# Changing a minibinder against a SnoaL-like protein

The target was a SnoaL-like domain-containing protein from Gammaproteobacteria.

Target sequence: MNSPSQTQDETRIRQLTETFEKATVRKDLDTIMAQYAADVRAFDAVGPLQFKGADAYRQHWQNCFDFCQGEGYFEISELEVNVSGDLAYSHFLSHCGGTDEKGDMQSGWMRGSRCWRRQDGDWKVVHEHFSMPFDMASGQVNFGIEPEPRAGIAS

Starting binder, 68 residues: GLGLPQGPLVFLMIYQKMVAKAKKGEITLDDARERFQRFNKRNAKKLSEEQKREVVDEAMEAVREALQ

A model of the two together, with the target as the first chain:
Amino acid sequence: MNSPSQTQDETRIRQLTETFEKATVRKDLDTIMAQYAADVRAFDAVGPLQFKGADAYRQHWQNCFDFCQGEGYFEISELEVNVSGDLAYSHFLSHCGGTDEKGDMQSGWMRGSRCWRRQDGDWKVVHEHFSMPFDMASGQVNFGIEPEPRAGIAS
Amino acid sequence: GLGLPQGPLVFLMIYQKMVAKAKKGEITLDDARERFQRFNKRNAKKLSEEQKREVVDEAMEAVREALQ
Repeated sequence: MNSPSQTQDETRIRQLTETFEKATVRKDLDTIMAQYAADVRAFDAVGPLQFKGADAYRQHWQNCFDFCQGEGYFEISELEVNVSGDLAYSHFLSHCGGTDEKGDMQSGWMRGSRCWRRQDGDWKVVHEHFSMPFDMASGQVNFGIEPEPRAGIAS
Repeated sequence: GLGLPQGPLVFLMIYQKMVAKAKKGEITLDDARERFQRFNKRNAKKLSEEQKREVVDEAMEAVREALQ
């Protein structure tokens, strides 16, 4: 059974996640970076093996936005949040889309996880991990993988 | 170089497609280069022409390595 403070903390992390989702869509780098601890450790789906610290990760986000000036979207779904004291974790699916060389929208599904630490009365991301599955036979990312429908919940 | 998450999700799609087609003999390396250049024209407008060339050169090096 969750305490009222755990329920409030979960609600806050869900709000921060929505803020992150919207900031990503509008390419609001300052809002995105405000959520990270200075010592964040990040594992993105592409690029270097890891990013150590908010300054390096900011540059990575900027590089990404420099390559998505066309129409795009970023949507988070299946968000689950678990809080224990001053630590929390969350995981989700994200649907990302962007404009290709022909001007057509292309999209794919990623999964993400965030580890949070309470700092100065609010929550900061101390670890973030995005990934995409790859096909073992080809060694390539399989952009055709989609989440299962949530239909079938009769109750 | 090519530190590319999300906006580059589409770039990765183009890269994988170009490697696959080149391995099958369906396109030339010049064709692949042209597609990366078109992507940059649409999506990387804030980069200088020199930065755009560097990015395309790095992508083409990665394509060549994948074909070895």

All structures and changes in binding described here were predicted by computation, not measured.

## The helical face of the binder

The first variant carried Q16F. In helix 1, the binder's Gln16 lay against the target's Gln140 and Val141 and hydrogen-bonded to the Val141 backbone. The variant was predicted to bind worse than the incumbent, the best design so far. Phenylalanine reached the target's Phe143, but its ring cannot form that hydrogen bond, and the added contact apparently did not compensate.

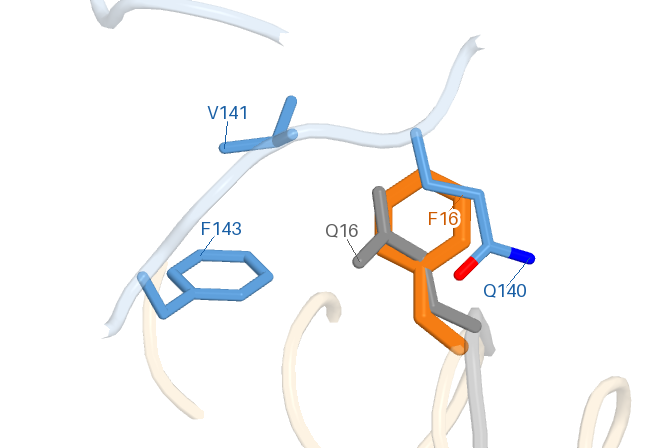
Q16F, with the old side chain in gray, the new one in orange and the target's Gln140, Val141 and Phe143 in blue. Here and below, any dashes link polar atoms that lie close in one sampled model; some don't hold up in repeat predictions, and the text doesn't count them.

N43V changed a helix 2 asparagine that hydrogen-bonded to the backbone of the target's Cys68, Gln69, Gly70 and Thr99. When introduced into this binder, it impaired predicted binding. Valine touched the target's Asp100 and Glu101, but only the bond to Gln69 survived, and the pose shifted. The asparagine amide probably helped hold the helix in place.

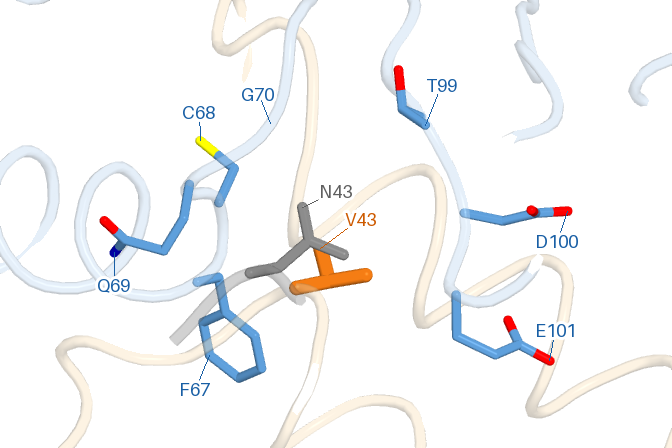
N43V beside the target's Phe67 to Gly70 and Thr99 to Glu101.

L9R/I14V altered helix 1, where Leu9 contacted the target's Cys96, Gly108, Met132 and Phe143, and Ile14 met its Glu101. According to the structural model, the pair decreased binding. No reliable placement of the binder emerged. A charge in Leu9's hydrophobic surroundings was a plausible cause, though neither change was tested alone.

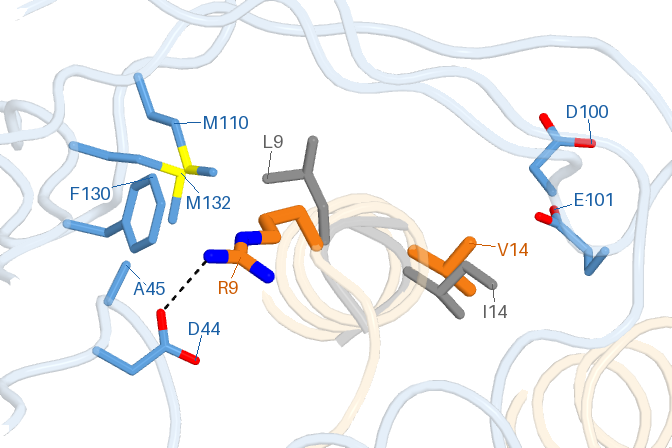
L9R/I14V with target residues including Asp100, Glu101 and Met132.

## The N-terminal loop and the helices

L2G removed a side chain in the binder's N-terminal loop that had no consistent target contact. The variant looked like a better binder than the incumbent in the prediction, and replaced it. Gly2 only grazed the target, near Trp61 and Phe130 among others, but the backbones of the binder's Gly1 and Gly3 now hydrogen-bonded to the target's Asp44, and Gly1 also to its His60. Glycine's smallness and flexibility probably let the loop settle there.

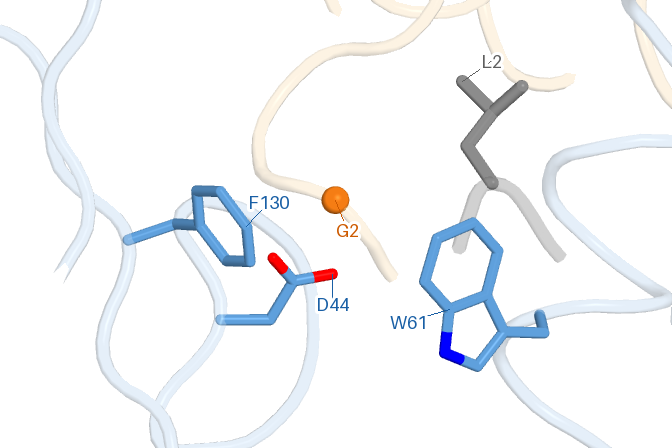
L2G, with the old binder laid onto the new pose, near the target's Asp44, Trp61 and Phe130.

R42I replaced a helix 2 arginine that touched the target's Glu101 and Gly103 and hydrogen-bonded to the Glu101 backbone. The change was a predicted improvement for binding and was carried forward. Isoleucine rested against the target's Thr99 and Glu101, and both it and the binder's Asn43 gained hydrogen bonds to the target's Gly70 backbone. A compact hydrophobic side chain may have seated the helix more closely.

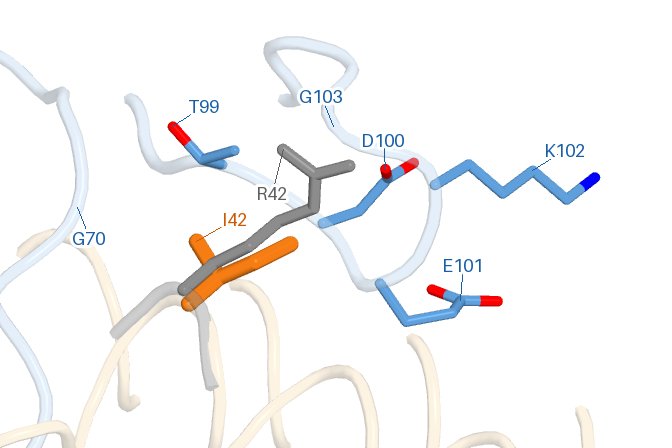
R42I beside the target's Gly70 and Thr99 to Gly103.

Q16N shortened the binder glutamine that touched the target's Gln140 and bonded to its Val141 backbone. This variant was predicted to be a far worse binder than the incumbent. The model could not place it with confidence. Asparagine keeps the amide but is one carbon shorter, which suggested that reach mattered too.

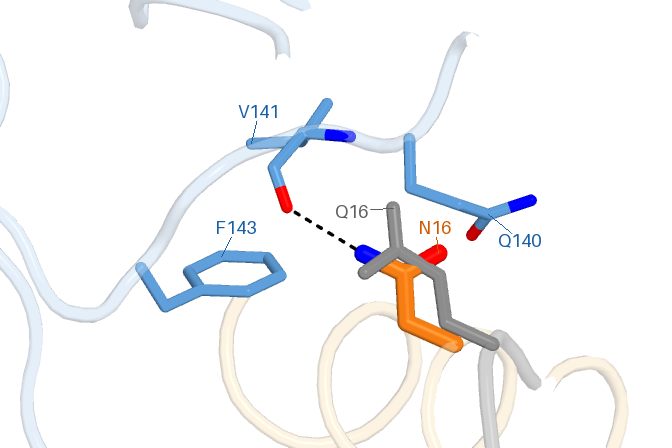
Q16N near the target's Gln140, Val141 and Phe143.

Q6G/R38L changed both helices. The binder's Gln6 had hydrogen-bonded to the target's Lys27 and Gly70 backbone and touched Cys68 and Gly72, while its Arg38 lay against the target's Glu101. Together the changes improved predicted binding, giving a new incumbent. Gly6 only brushed the target's Cys68, Gly97 and Gly98, and Leu38 still met Glu101. The binder's Pro5 gained contact with the target's Cys64, and its Asn43 with Phe67. Less bulk may have eased the fit, but neither change could be credited alone.

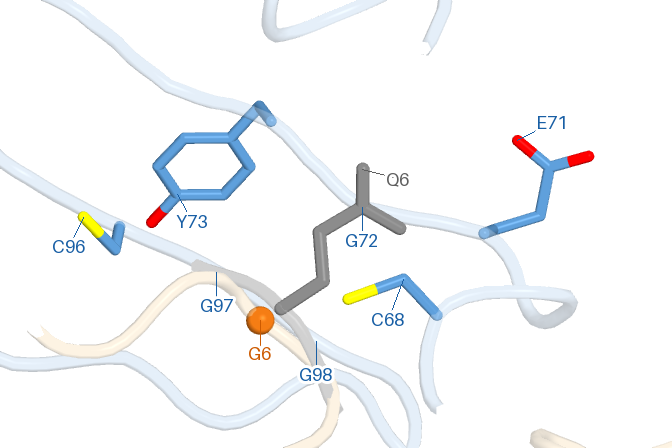
Q6G near the target's Cys68, Gly72, Gly97 and Gly98.

## Around the target's Phe143 and Phe67

In L9M/N40L, the binder's Leu9 had contacted the target's Ser107, Gly108 and Phe143, and its Asn40, in helix 2, had skimmed Phe67. According to the model, the pair left binding essentially unaffected, so the incumbent stayed. Met9 also reached the target's Cys96 and Gly97, and Leu40 leaned on Phe67, but the binder's Asn43 and Ala44 lost that ring. Gains and losses may have cancelled.

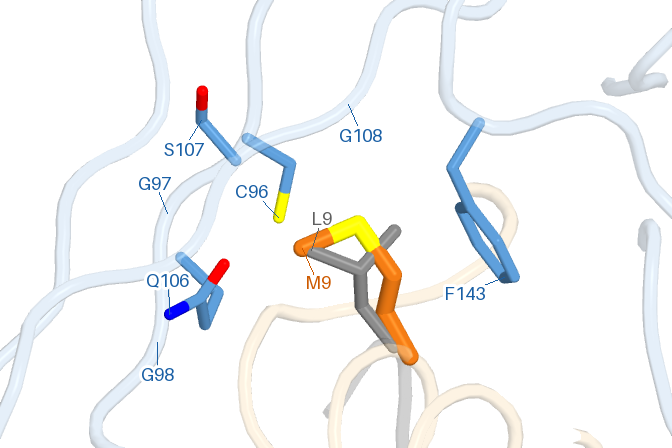
L9M among the target's Cys96, Gly97, Ser107, Gly108 and Phe143.

Q16M returned to the binder glutamine beside the target's Gln140 and Val141. In the prediction, it looked like a worse binder than the incumbent. Methionine touched both residues and Phe143, but the hydrogen bond to Val141 disappeared. Taken with phenylalanine and asparagine, this suggested that the position needed glutamine's length and polar tip together.

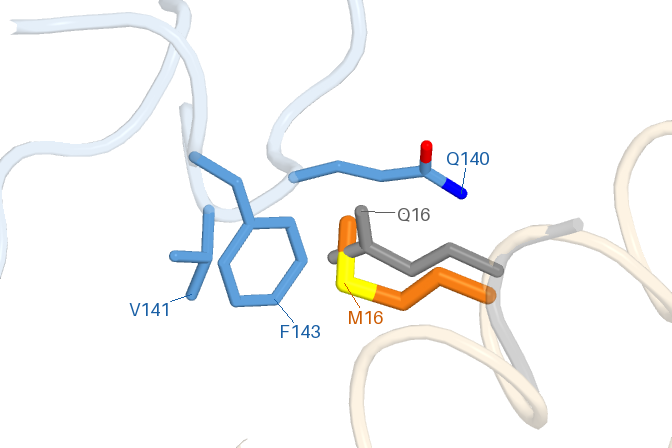
Q16M beside the target's Gln140, Val141 and Phe143.

L9M/A62L again replaced the leucine facing the target's Ser107, Gly108 and Phe143, along with a helix 3 alanine that had no stable contact. The pair was neutral for predicted binding and was not kept. Leu62 stayed off the interface, while Met9 added the target's Cys96 and Gly97 and lost Gly108. The site seemed to accept either hydrophobic side chain.

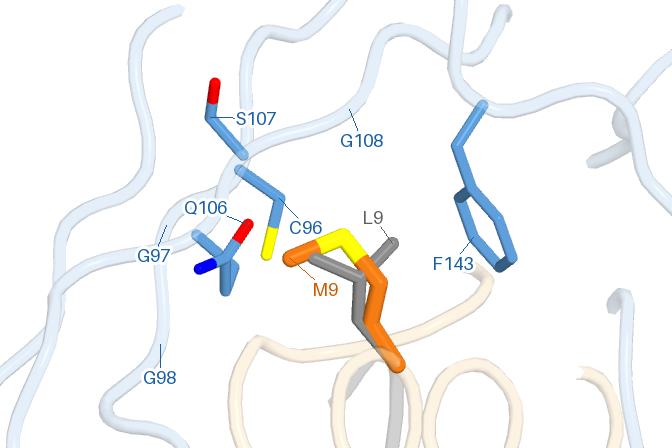
L9M with the target's Cys96 to Gly98, Gln106 to Gly108 and Phe143.

N40L alone changed the binder asparagine at the edge of the target's Phe67. This variant was predicted to be about as good a binder as the incumbent, which remained. Leu40 and the binder's Pro8 gained contact with the ring while its Asn43 and Ala44 lost theirs, so contacts were apparently just exchanged.

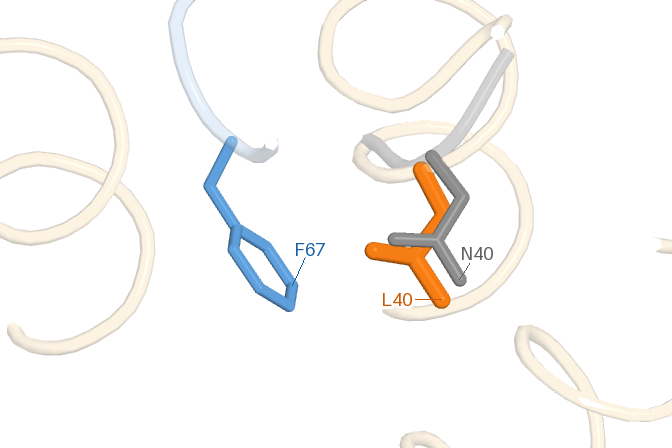
N40L beside the target's Phe67.

## Along the target's Thr99 to Glu101

L38H/I42L changed helix 2, where Leu38 touched the target's Glu101 and Ile42 touched its Thr99 and Glu101. When introduced, the pair impaired predicted binding. Both new residues still met Glu101, and Leu42 retained the backbone bond to the target's Gly70 but lost Thr99. Isoleucine's branching near the backbone may have fitted better, though His38 could also have been responsible.

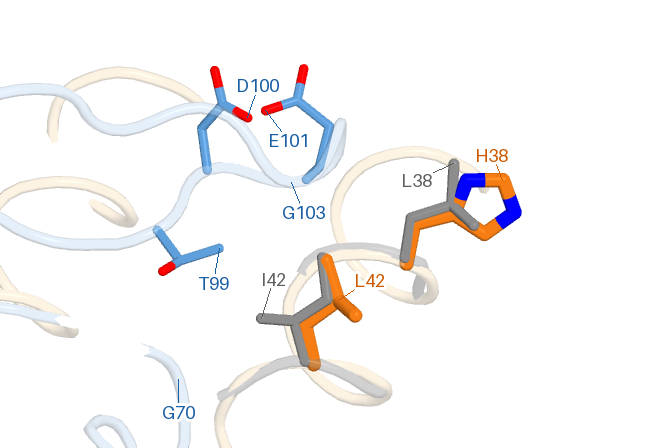
L38H/I42L near the target's Gly70, Thr99 and Glu101.

I42D put an acid in place of the binder isoleucine that lay against the target's Thr99 and Glu101 and bonded to Gly70. According to the model, it decreased binding greatly. Aspartate lost those interactions and only grazed the target's Gln69 and Gly70. It offers little hydrophobic surface and was probably repelled by the target's Asp100 and Glu101.

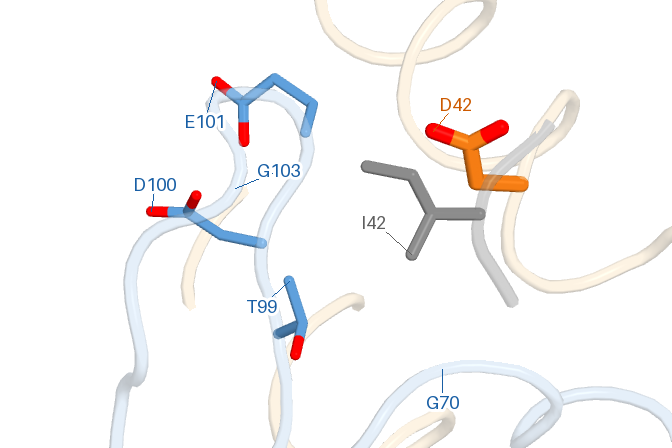
I42D near the target's Gly70, Thr99, Asp100 and Glu101.

R35N removed a helix 2 arginine that formed a salt bridge with the target's Glu101. The modelled variant looked like neither a better nor a worse binder, and was not kept. Asn35 still touched Glu101, and the binder's Lys17 took over the salt bridge, which may have masked the loss.

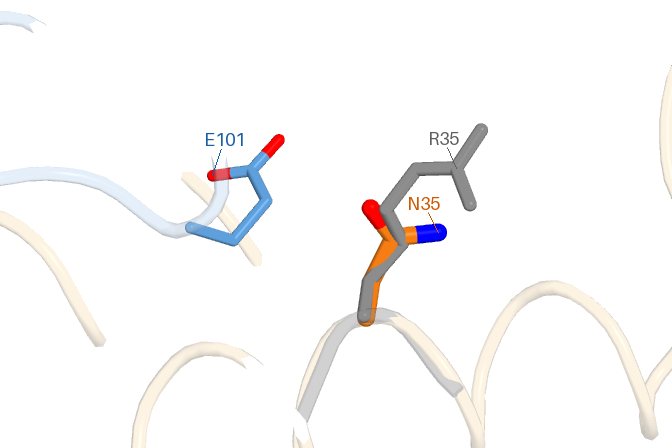
R35N beside the target's Glu101.

V10I enlarged a helix 1 valine that sat against the target's Gly98, Thr99 and Asp100. It was a large setback for predicted binding. Isoleucine lost the target's Thr99 and reached Gln106. The site may have had no room for another carbon, although the contacts did not explain so large an effect.

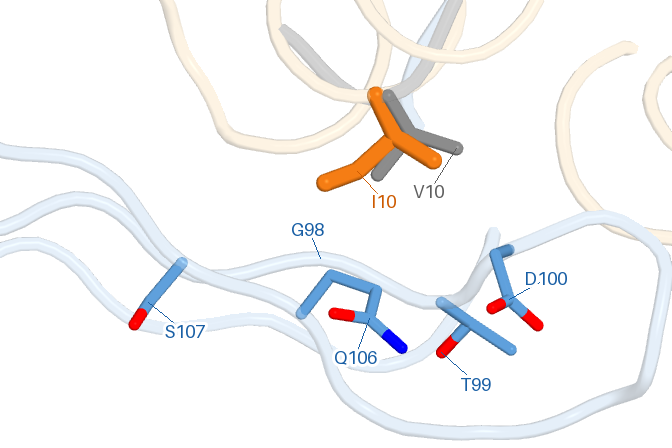
V10I among the target's Gly98 to Asp100, Gln106 and Ser107.

## Helix 2 and the N-terminal loop

F39V shrank the helix 2 phenylalanine that rested on the target's Phe67. The variant was predicted to bind far worse than the incumbent. No dependable bound arrangement was found. Valine was probably too small to replace the contact between the rings.

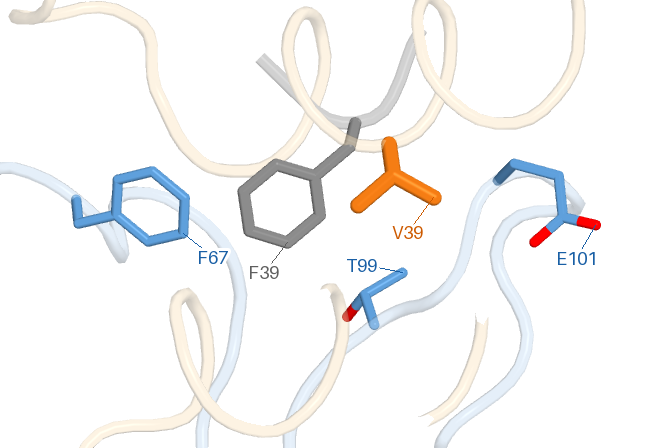
F39V near the target's Phe67, Thr99 and Glu101.

F39Y instead added a hydroxyl to the binder ring facing the target's Phe67. This change impaired predicted binding. Tyrosine kept the contact and hydrogen-bonded to the Phe67 backbone, but the binder's Gly3, Leu4 and Pro5 lost the target's Asp44, Met132 and Cys64, respectively. Accommodating the hydroxyl may have disturbed the distant loop.

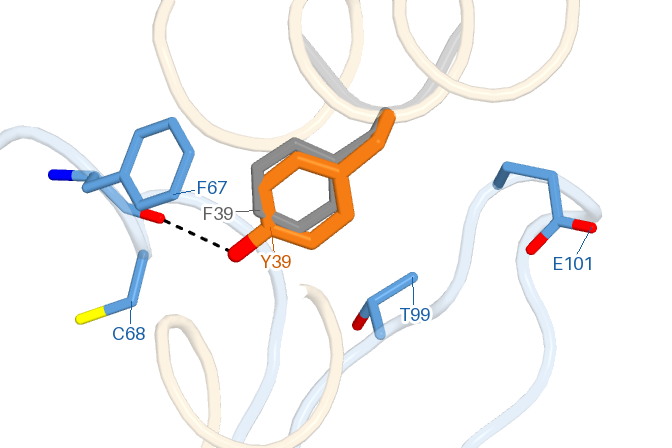
F39Y beside the target's Phe67, Cys68, Thr99 and Glu101.

I42R restored the starting residue in place of the binder isoleucine contacting the target's Gly70, Thr99 and Glu101. According to the model, it decreased binding sharply. Arginine regained its hydrogen bond to the Glu101 backbone and its contact with the target's Gly103, but lost Gly70 and Thr99. With both charges faring poorly here, a close hydrophobic fit seemed more important than charge pairing.

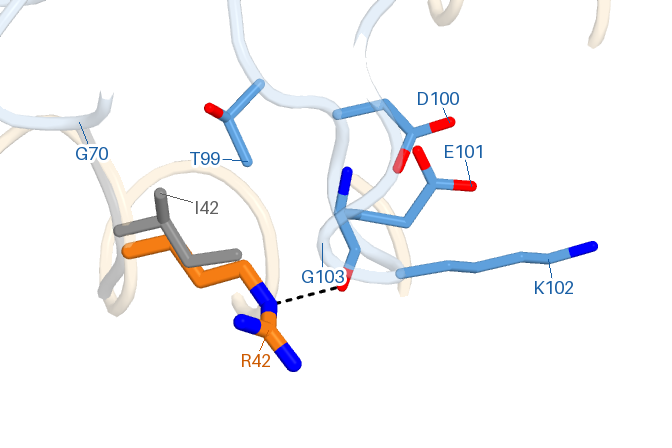
I42R beside the target's Gly70 and Thr99 to Gly103.

G3V/L4Y enlarged the binder's N-terminal loop residues. Gly3 had bonded through its backbone to the target's Asp44, and Leu4 had touched its Val46, Met110 and Met132. The variant looked like a far worse binder in the prediction. Val3 met the target's Phe20, Trp61, Phe74 and Phe130, and Tyr4 added Cys96, but the loop's hydrogen bonds to Asp44 vanished. Bulk from either change may have displaced the backbone.

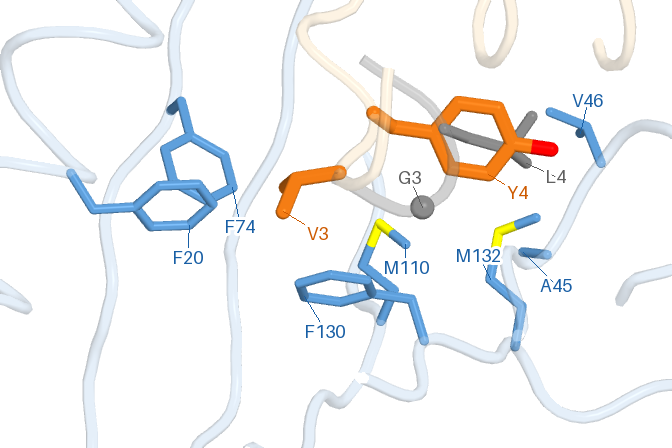
G3V/L4Y among target residues including Phe20, Val46, Phe74, Phe130 and Met132.

## The whole interface

The best design carried L2G/Q6G/R38L/R42I. It was predicted to bind far better than the starting binder, and its interface was modelled with confidence.

Final sequence: GGGLPGGPLVFLMIYQKMVAKAKKGEITLDDARERFQLFNKINAKKLSEEQKREVVDEAMEAVREALQ

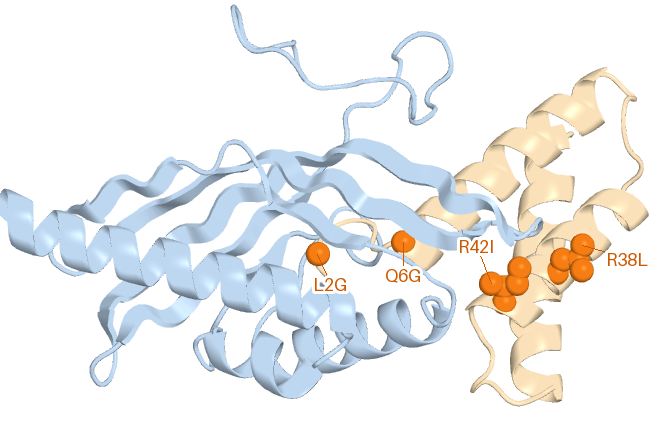
The final complex, with the target pale blue, the binder pale orange and side chains that differ from the start as orange spheres.

The predictions favored a slim N-terminal loop on the binder, with glycines bonding to the target's Asp44 and His60 and Leu4 against its methionines. In helix 1, they favored leucine or methionine at position 9 near the target's Phe143, valine at 10, and glutamine at 16 to reach the target's Val141 backbone. In helix 2, they favored phenylalanine at 39 against the target's Phe67, isoleucine at 42 against its Thr99 and Glu101, and asparagine at 43 for hydrogen bonds to the target backbone. Gly6 and Leu38 were supported only as a pair, while binder positions 35 and 40 tolerated the changes tried.

The predictions argued against charge at binder position 42, extra bulk at 10 or in the loop, a smaller or more polar residue at 39, and trading hydrogen bonds to the target backbone for additional hydrophobic contact at 16 or 43.